# Side-chain changes in a minibinder against RuvC

The target is the bacterial crossover junction endodeoxyribonuclease RuvC.

Target sequence: MKSRVLGVDPGSAATGWALVTAEGNRFRVEDSGVVRTPSGERAQRLAVLFKEFSTIVERLKPECAAVESGFFGKNPKSGLSLAESRGVLLAALGLQNISVHSYSPAEVKSAIVGNGRADKQQIVYMVVRLLALSKNPPQDAADAMAIAMTHLQLRKWPGR

Starting binder sequence: MKEELMRIIRGFKAPYARQVVAMDLEKFFENPTKENAMKLFFFVGGASKEFVEIFKRAYEVYGQ

Predicted complex (target, then binder):
């Protein structure tokens, strides 16, 4: 059976995404990229994010999405902005009836590296090796790959 | 030394990490180049002091 999971790394200015396909024990990146929302009014930046991400989801037709959950406590302003971006991505997925699974940053790092405090270079190293990539992807795309791989490892068959 | 390093790897909680580090360790013992050793130091250097201590000694003995 073939699984096609869209990993999503929400960000205030850049959102990483990656479609990871699993067939048995083999994993592959089918497509990946970053949606950038340059400076400007917040509402317009969110609208660009929604439109571009929706187009990506329509094109890829994933079976489900794995989206990183918010990070609390450190900087309220950046946390709020991140939550707004994440909400826009969830709305885009919801409108297209894509089921969403959320994973914390610590869950992703623990699943991929075995250390909930792993640095980003360790994440890139692991995704390059696990997905047999020929070169390092952009950091945001690598994080999205890691999120998708986390889902593929931790998923439970239909949650009850 | 290899067996002891494999034992430490089996204690890693993350299946992906066990897989990748075990493959890299096998590659080092098959071909103990500096490049193959650096992959292990890069990944495990912050994760397990015990592994790093033993692997340094293995590199001193087998490395080229």
């Amino acid at each position: 059976m073939k699984s096609r999971v869209l990993g999503v790394d929400p960000g205030s200015a850049a959102t990483g995404w990656a479609l990871v396909t699993a067939e048995g024990n083999r994993f592959r990146v089918e497509d990946s990229g970053v949606v950038r929302t340059p400076s400007g009014e917040r509402a317009q930046r969110l609208a660009v994010l929604f439109k571009e991400f929706s187009t990506i989801v329509e094109r890829l037709k994933p079976e489900c999405a794995a989206v990183e959950s918010g990070f609390f406590g450190k900087n309220p302003k950046s946390g709020l902005s991140l939550a707004e971006s994440r909400g826009v991505l969830l709305a885009a997925l919801g409108l297209q009836n894509i089921s969403v699974h959320s994973y914390s940053p610590a869950e992703v790092k623990s699943a991929i590296v075995g250390n909930g405090r792993a640095d980003k270079q360790q994440i890139v190293y692991m995704v390059v090796r696990l997905l047999a990539l020929s070169k390092n992807p952009p950091q945001d795309a690598a994080d999205a790959m890691a999120i998708a791989m986390t889902h593929l490892q931790l998923r439970k068959w239909p949650g009850r | 030394m290899k067996e002891e390093l494999m034992r430490i790897i089996r204690g890693f909680k993350a299946p992906y990490a066990r897989q990748v580090v075990a493959m890299d360790l096998e590659k080092f013992f098959e071909n103990p180049t500096k490049e193959n050793a650096m992959k292990l130091f890069f990944f495990v250097g912050g994760a397990s002091k015990e592994f790093v201590e033993i692997f340094k000694r293995a590199y001193e003995v087998y490395g080229q």

All structures and binding effects described here are computed predictions, not experimental measurements.

## Step 1: K27E

K27, on the binder's second helix, has no steady contact with the target. K27E leaves the binder's predicted hold much tighter than at the start, and this variant becomes the working design. The glutamate forms a salt bridge with target R129, so the gain probably comes from replacing a like charge near that arginine with an opposite one.

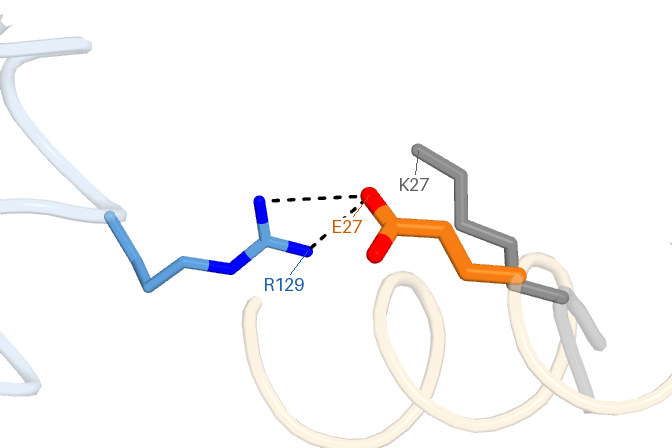
K27E beside target R129, with the old side chain in gray, the new one in orange and the target in blue. Throughout, dashed lines are the polar contacts of just the one model drawn; the description keeps to bonds found in a majority of the models.

## Step 2: V20N

Binder V20, also on helix 2, rests against target M126, R129 and L130. Carrying V20N, the modelled complex appears far less stable than the working design, so valine stays. No reliable pose emerges, but a polar amide is probably a poor match for this largely greasy patch.

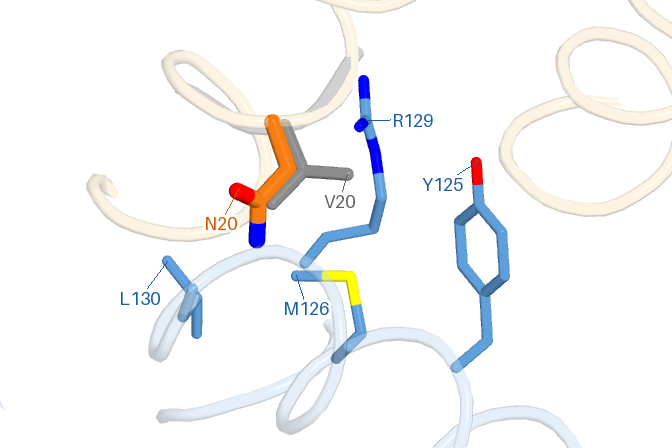
V20N laid onto the earlier design's pose, with target Y125, M126, R129 and L130.

## Step 3: A14L

A14, in a binder loop, only grazes target S110, A111, V113 and G114. The A14L variant, set against the working design, is predicted to be a weaker binder and is dropped. Leucine reaches target G114, but binder F42 loses target Q121 and Q122, and binder F43 loses target V113. Extra bulk in the loop may shift how the whole binder sits.

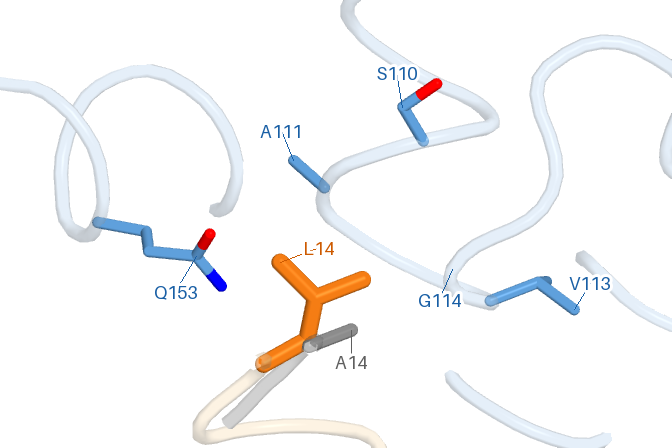
A14L with target S110, A111, V113, G114 and Q153.

## Step 4: Y16F+D24I+E27V

On binder helix 2, Y16 nestles among target F27, I112, L130, M149 and Q153 and hydrogen-bonds to the M149 backbone. Binder D24 hydrogen-bonds to target Y125, and both D24 and E27 pair with target R129. The thing to know about Y16F+D24I+E27V is that it greatly weakens the predicted interaction, and it is discarded. There is no trustworthy pose to inspect. Removing so many polar bonds is a plausible cause, though no single change can be blamed.

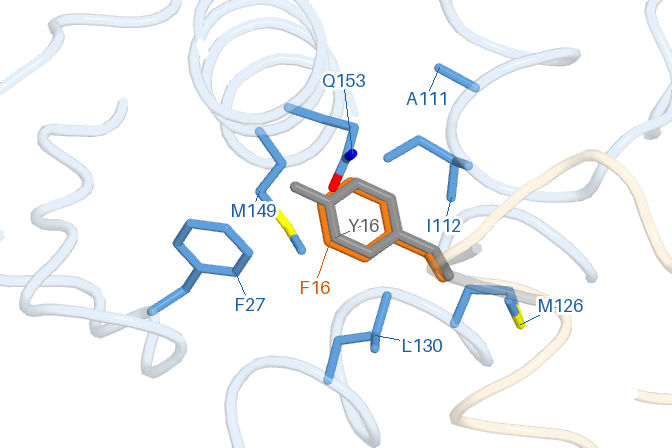
Y16F with target F27, I112, L130, M149 and Q153.

## Step 5: A17E+D24E+K39N

Binder A17 brushes target I112, V113 and M126, while binder D24 bonds to target Y125 and R129. K39, on binder helix 3, skims that same tyrosine. Were the binder to take on A17E+D24E+K39N, the expected result would be a large loss of binding, so none is kept. E24 retains both bonds and N39 stays marginal, while E17 presses on target V113, which binder F43 loses. A charge against a hydrophobic surface makes E17 a suspect, but it is not tested alone.

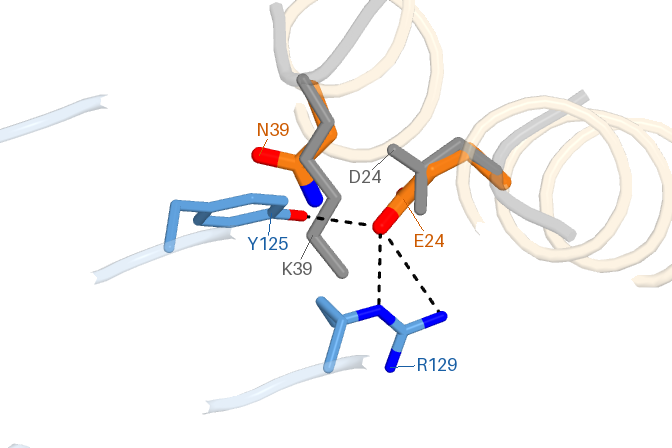
D24E+K39N with target Y125 and R129.

## Step 6: F42L

F42, on binder helix 3, lies against target Q121, Q122 and Y125. F42L leaves the predicted hold about as it was, and the working design keeps phenylalanine. Leucine makes no steady contact, which suggests that the ring's packing contributes little here.

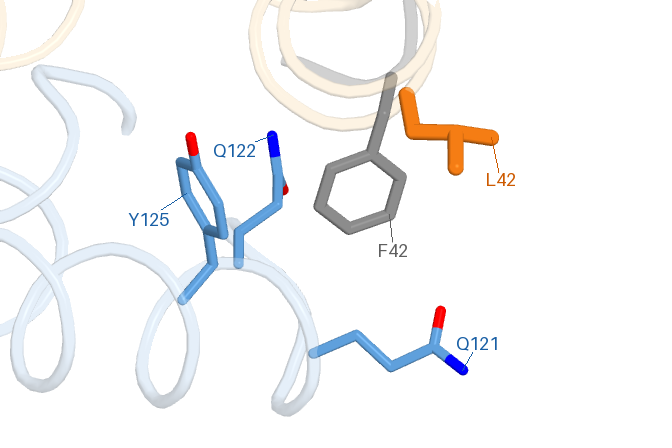
F42L with target Q121, Q122 and Y125.

## Step 7: A14S+A17F+M23W

All three binder residues make only glancing contact: A14 around target A111, A17 around target V113, and M23, on helix 2, with target R129. Carrying A14S+A17F+M23W, the modelled complex appears more stable, and all three join the working design.

S14 hydrogen-bonds to the backbone of target A111 and I112 and touches V113. F17 covers target V113 and M126, and W23 lies on target R129 and L130. Elsewhere, binder V20 gains target Y125, and binder F43 leaves target V113 and takes over target Q122 from binder F42. Filling out loose contacts probably helps, but the credit belongs to the set.

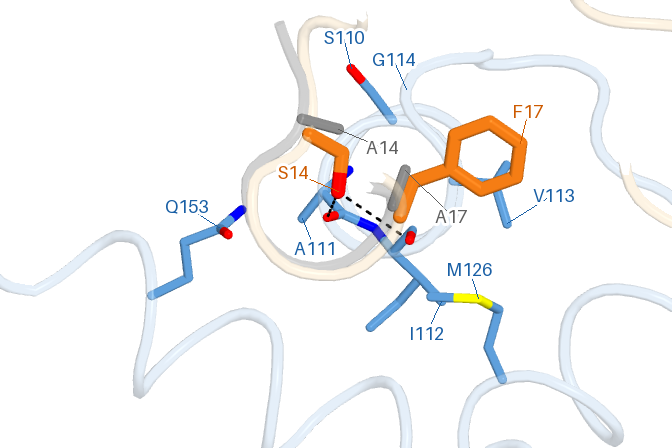
A14S+A17F with target A111, I112, V113 and M126.

## Step 8: V61E

V61, on binder helix 4, has no lasting contact with the target. The V61E variant is predicted to be roughly equivalent to the working design and is not adopted. Glutamate finds no partner either, as expected this far from the interface.

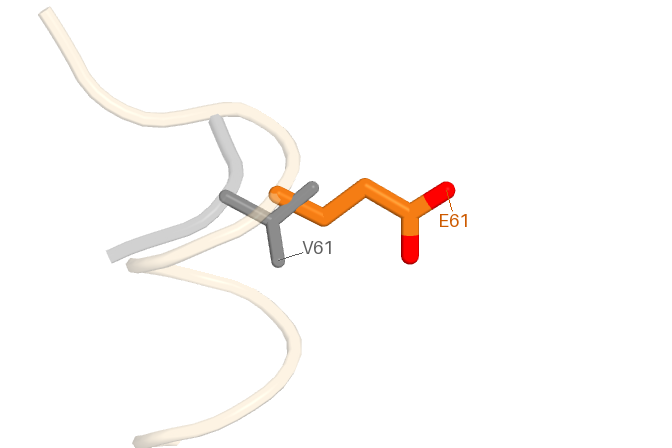
V61E, with no target residue close enough to draw.

## Step 9: W23E

Binder W23 lies across target R129 and L130. The thing to know about W23E is that it sharply weakens the computed interaction, so tryptophan stays. E23 forms a salt bridge with target R129, but binder E27 loses its own, and binder S14 slips off target V113. The change seems to give up broad packing merely to exchange one bridge for another.

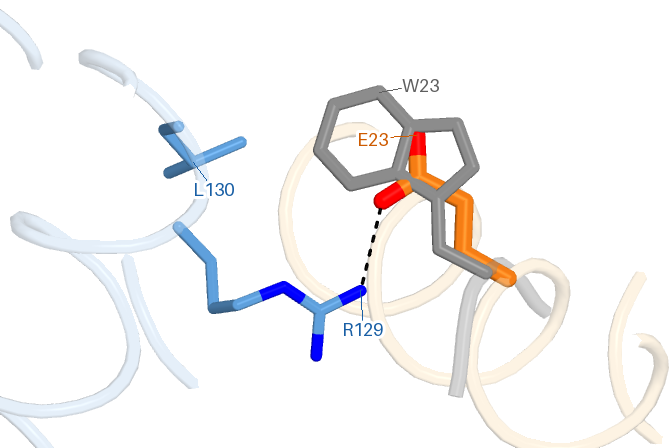
W23E with target R129 and L130.

## Step 10: S14I

Binder S14 bonds to the backbone of target A111 and I112 and touches V113. Were the binder to take on S14I, the predicted result would be a loss of binding, so serine remains. Isoleucine contacts only target G114. It has no hydroxyl to offer the backbone and is probably too bulky for the spot.

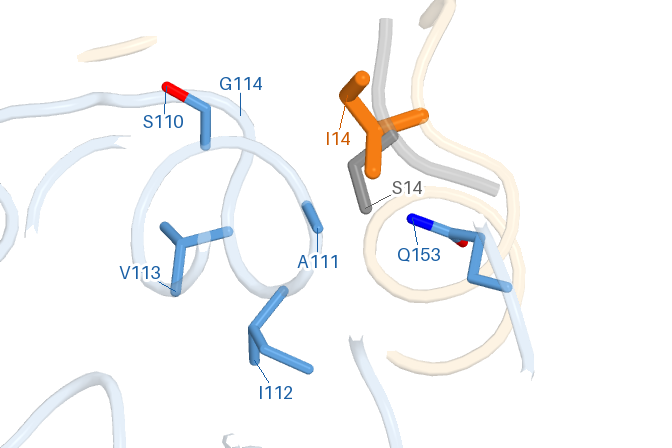
S14I with target A111, I112, V113 and G114.

## Step 11: F43L

F43, on binder helix 3, contacts target Q122, Y125 and M126, and its backbone hydrogen-bonds to Q122. F43L leaves the predicted hold much tighter and enters the working design. Leucine keeps target Y125 and M126, while binder F42 gains packing against target Q122 and Y125 and a backbone hydrogen bond to Q122. The smaller hydrophobic side chain may let the helix settle more snugly.

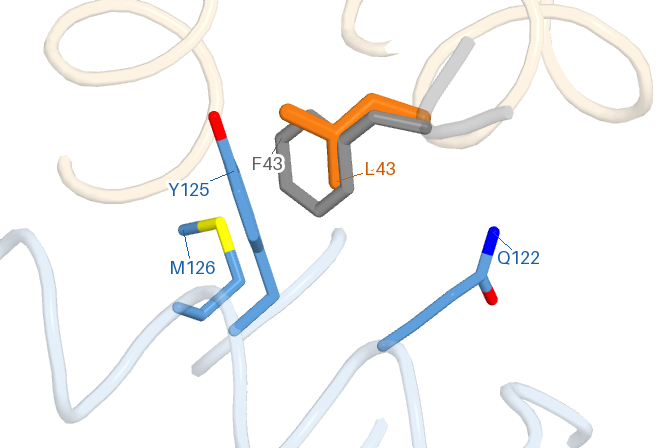
F43L with target Q122, Y125 and M126.

## Step 12: L43E

Binder L43 sits on target Y125 and M126. Carrying L43E, the modelled complex appears less stable than the working design, which keeps leucine. Glutamate touches and hydrogen-bonds to target Y125 but abandons M126. Binder D24 also loses its packing with target Y125, and binder F42 its bond to target Q122. The new hydrogen bond apparently cannot repay these losses.

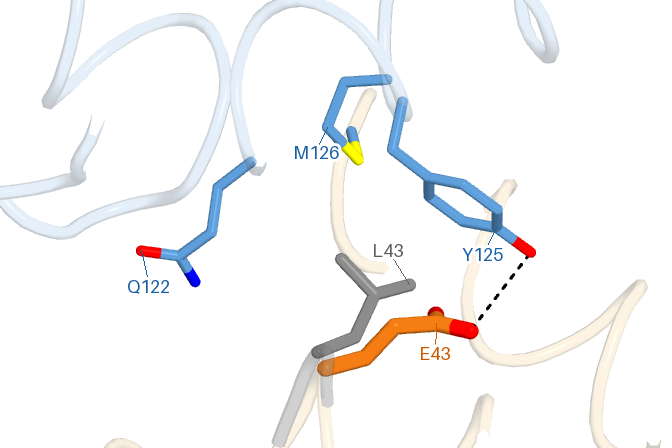
L43E with target Q122, Y125 and M126.

## Step 13: S14G+Y16V+D24L

Binder S14 bonds to the target backbone, Y16 fills the pocket by target M149, and D24 engages target Y125 and R129. The S14G+Y16V+D24L variant, set against the working design, is a far weaker binder in the prediction and is set aside. Its placement is too uncertain to read contacts from, but stripping the hydrogen-bonding groups from all three side chains is a likely cause.

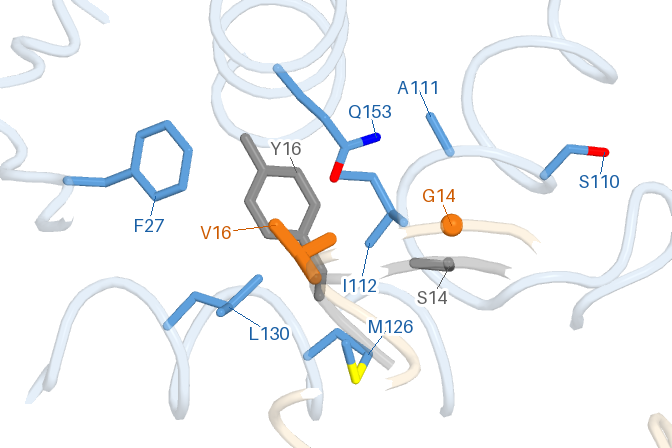
S14G+Y16V with target F27, A111, I112, L130 and Q153.

## Step 14: Y16N+F17Y+Q19S

Along binder helix 2, Y16 occupies its pocket, F17 covers target V113 and M126, and Q19 has no steady partner. The thing to know about Y16N+F17Y+Q19S is that it greatly weakens the modelled interaction, so it is not carried forward.

Y17 keeps the same contacts, and S19 still has none. N16 hydrogen-bonds to target Q153 and the A111 backbone and touches L130, but loses target F27, I112 and M149. Binder S14 also loses its bond to target I112. An underfilled pocket seems the likeliest reason, although the changes are not separated.

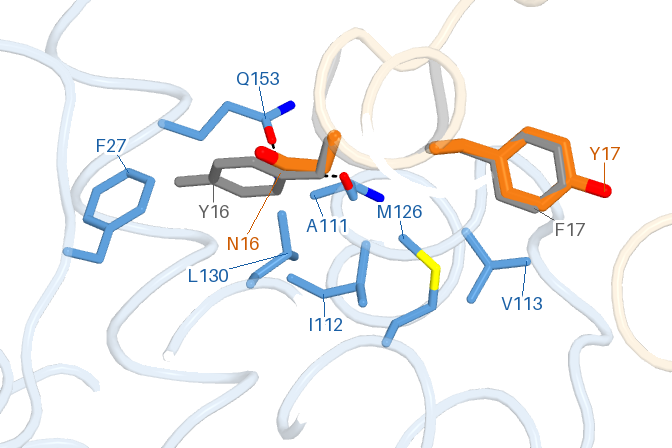
Y16N+F17Y with target F27, A111, I112, V113, M126, L130 and Q153.

## Step 15: S14L

Binder S14 ties its loop to the backbone of target A111 and I112. Were the binder to take on S14L, the expected result would be a large loss of binding, so serine is retained. Leucine meets only target G114, as in step 3. Together with isoleucine's result, this suggests that the site has little room for a large hydrophobic side chain.

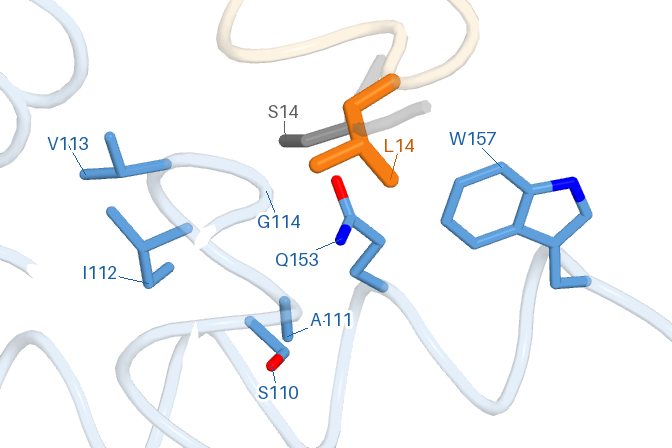
S14L with target A111, I112, V113, G114 and W157.

## Step 16: V20Y

Binder V20 is now surrounded by target Y125, M126, R129 and L130. V20Y leaves the predicted hold far looser than that of the working design and is rejected. No dependable structure shows why, but the ring may simply be too large for the space that valine fills.

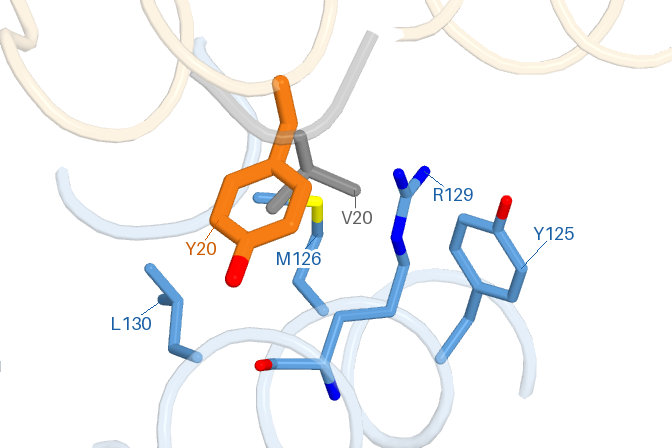
V20Y with target Y125, M126, R129 and L130.

## Step 17: Y16H

Binder Y16 contacts target F27, I112, L130, M149 and Q153. Carrying Y16H, the modelled complex appears far less stable than the working design, so tyrosine stays. Histidine keeps target F27, L130 and Q153, adding a hydrogen bond to the last, but loses I112 and M149, backbone bond included. The smaller, more polar ring probably cannot span the pocket.

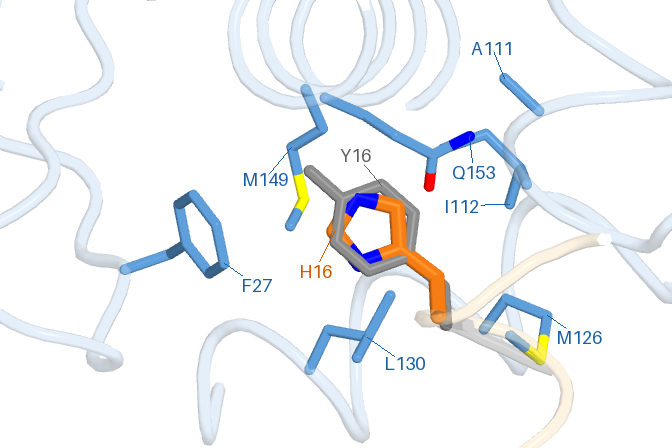
Y16H with target F27, I112, L130, M149 and Q153.

## Step 18: Y16F+W23E+F42E

In the binder, Y16 bonds to the backbone of target M149, W23 leans on target R129, and F42 contacts target Q121, Q122 and Y125. The Y16F+W23E+F42E variant is predicted to be a much weaker binder than the working design and is dropped. F16 keeps the pocket's packing without the hydrogen bond, E23 again takes target R129 from binder E27, and E42 only grazes target Q122. Since W23E alone is costly in step 9, this outcome cannot tell us what the tyrosine hydroxyl is worth.

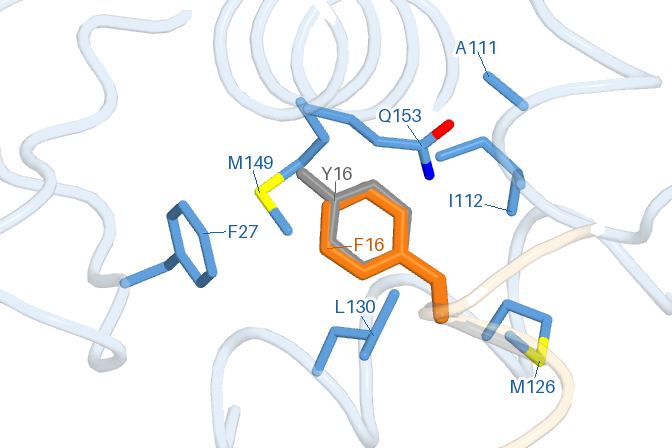
Y16F with target F27, I112, L130, M149 and Q153.

## Step 19: V20W

Binder V20 sits among target Y125, M126, R129 and L130. The thing to know about V20W is that it severely weakens the predicted interaction, so valine stays. No convincing pose is found. Taken with asparagine and tyrosine, the result suggests that this position needs a side chain that is both small and nonpolar.

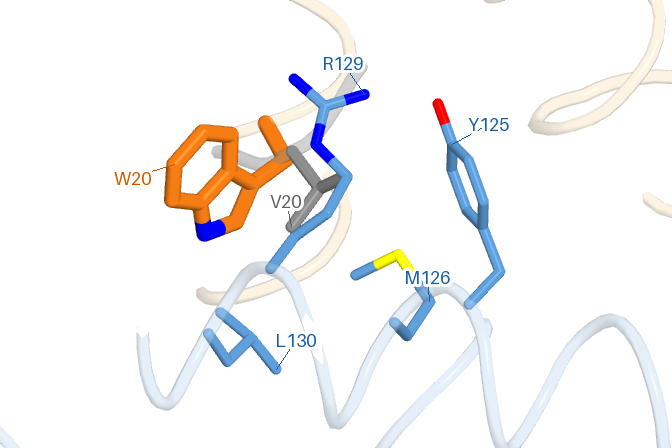
V20W with target Y125, M126, R129 and L130.

## The final design: A14S+A17F+M23W+K27E+F43L

The best design of the series is the working design from step 11, which is predicted to bind far better than the start and has a confidently modelled interface.

Final sequence: MKEELMRIIRGFKSPYFRQVVAWDLEEFFENPTKENAMKLFFLVGGASKEFVEIFKRAYEVYGQ

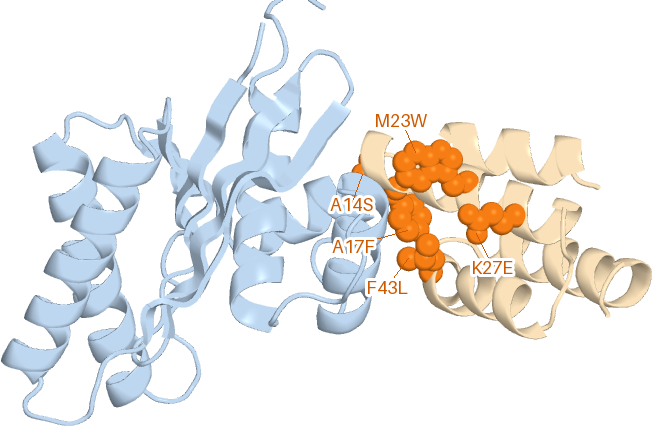
The whole final complex, with the target in pale blue, the binder in pale orange and the side chains that differ from the start as orange spheres.

## What RuvC wants from a binder

The predictions favor an interface built on binder helix 2, with tyrosine at 16 reaching the backbone of target M149 and a compact valine at 20 against target M126 and L130. Around target R129, they favor acids at binder positions 24 and 27, with tryptophan at 23 supplying packing. Serine at binder position 14 suits the backbone of target A111 and I112, and phenylalanine at 17 covers target V113 and M126, though its benefit is seen only in combination. On binder helix 3, leucine at 43 is preferred against target Y125 and M126, while positions 42 and 61 tolerate the single changes tried.

The predictions argue against bulky hydrophobic residues at binder position 14, shorter side chains at 16, polar or large aromatic ones at 20, and glutamate at 23 or 43, where a new polar bond comes at the expense of existing packing.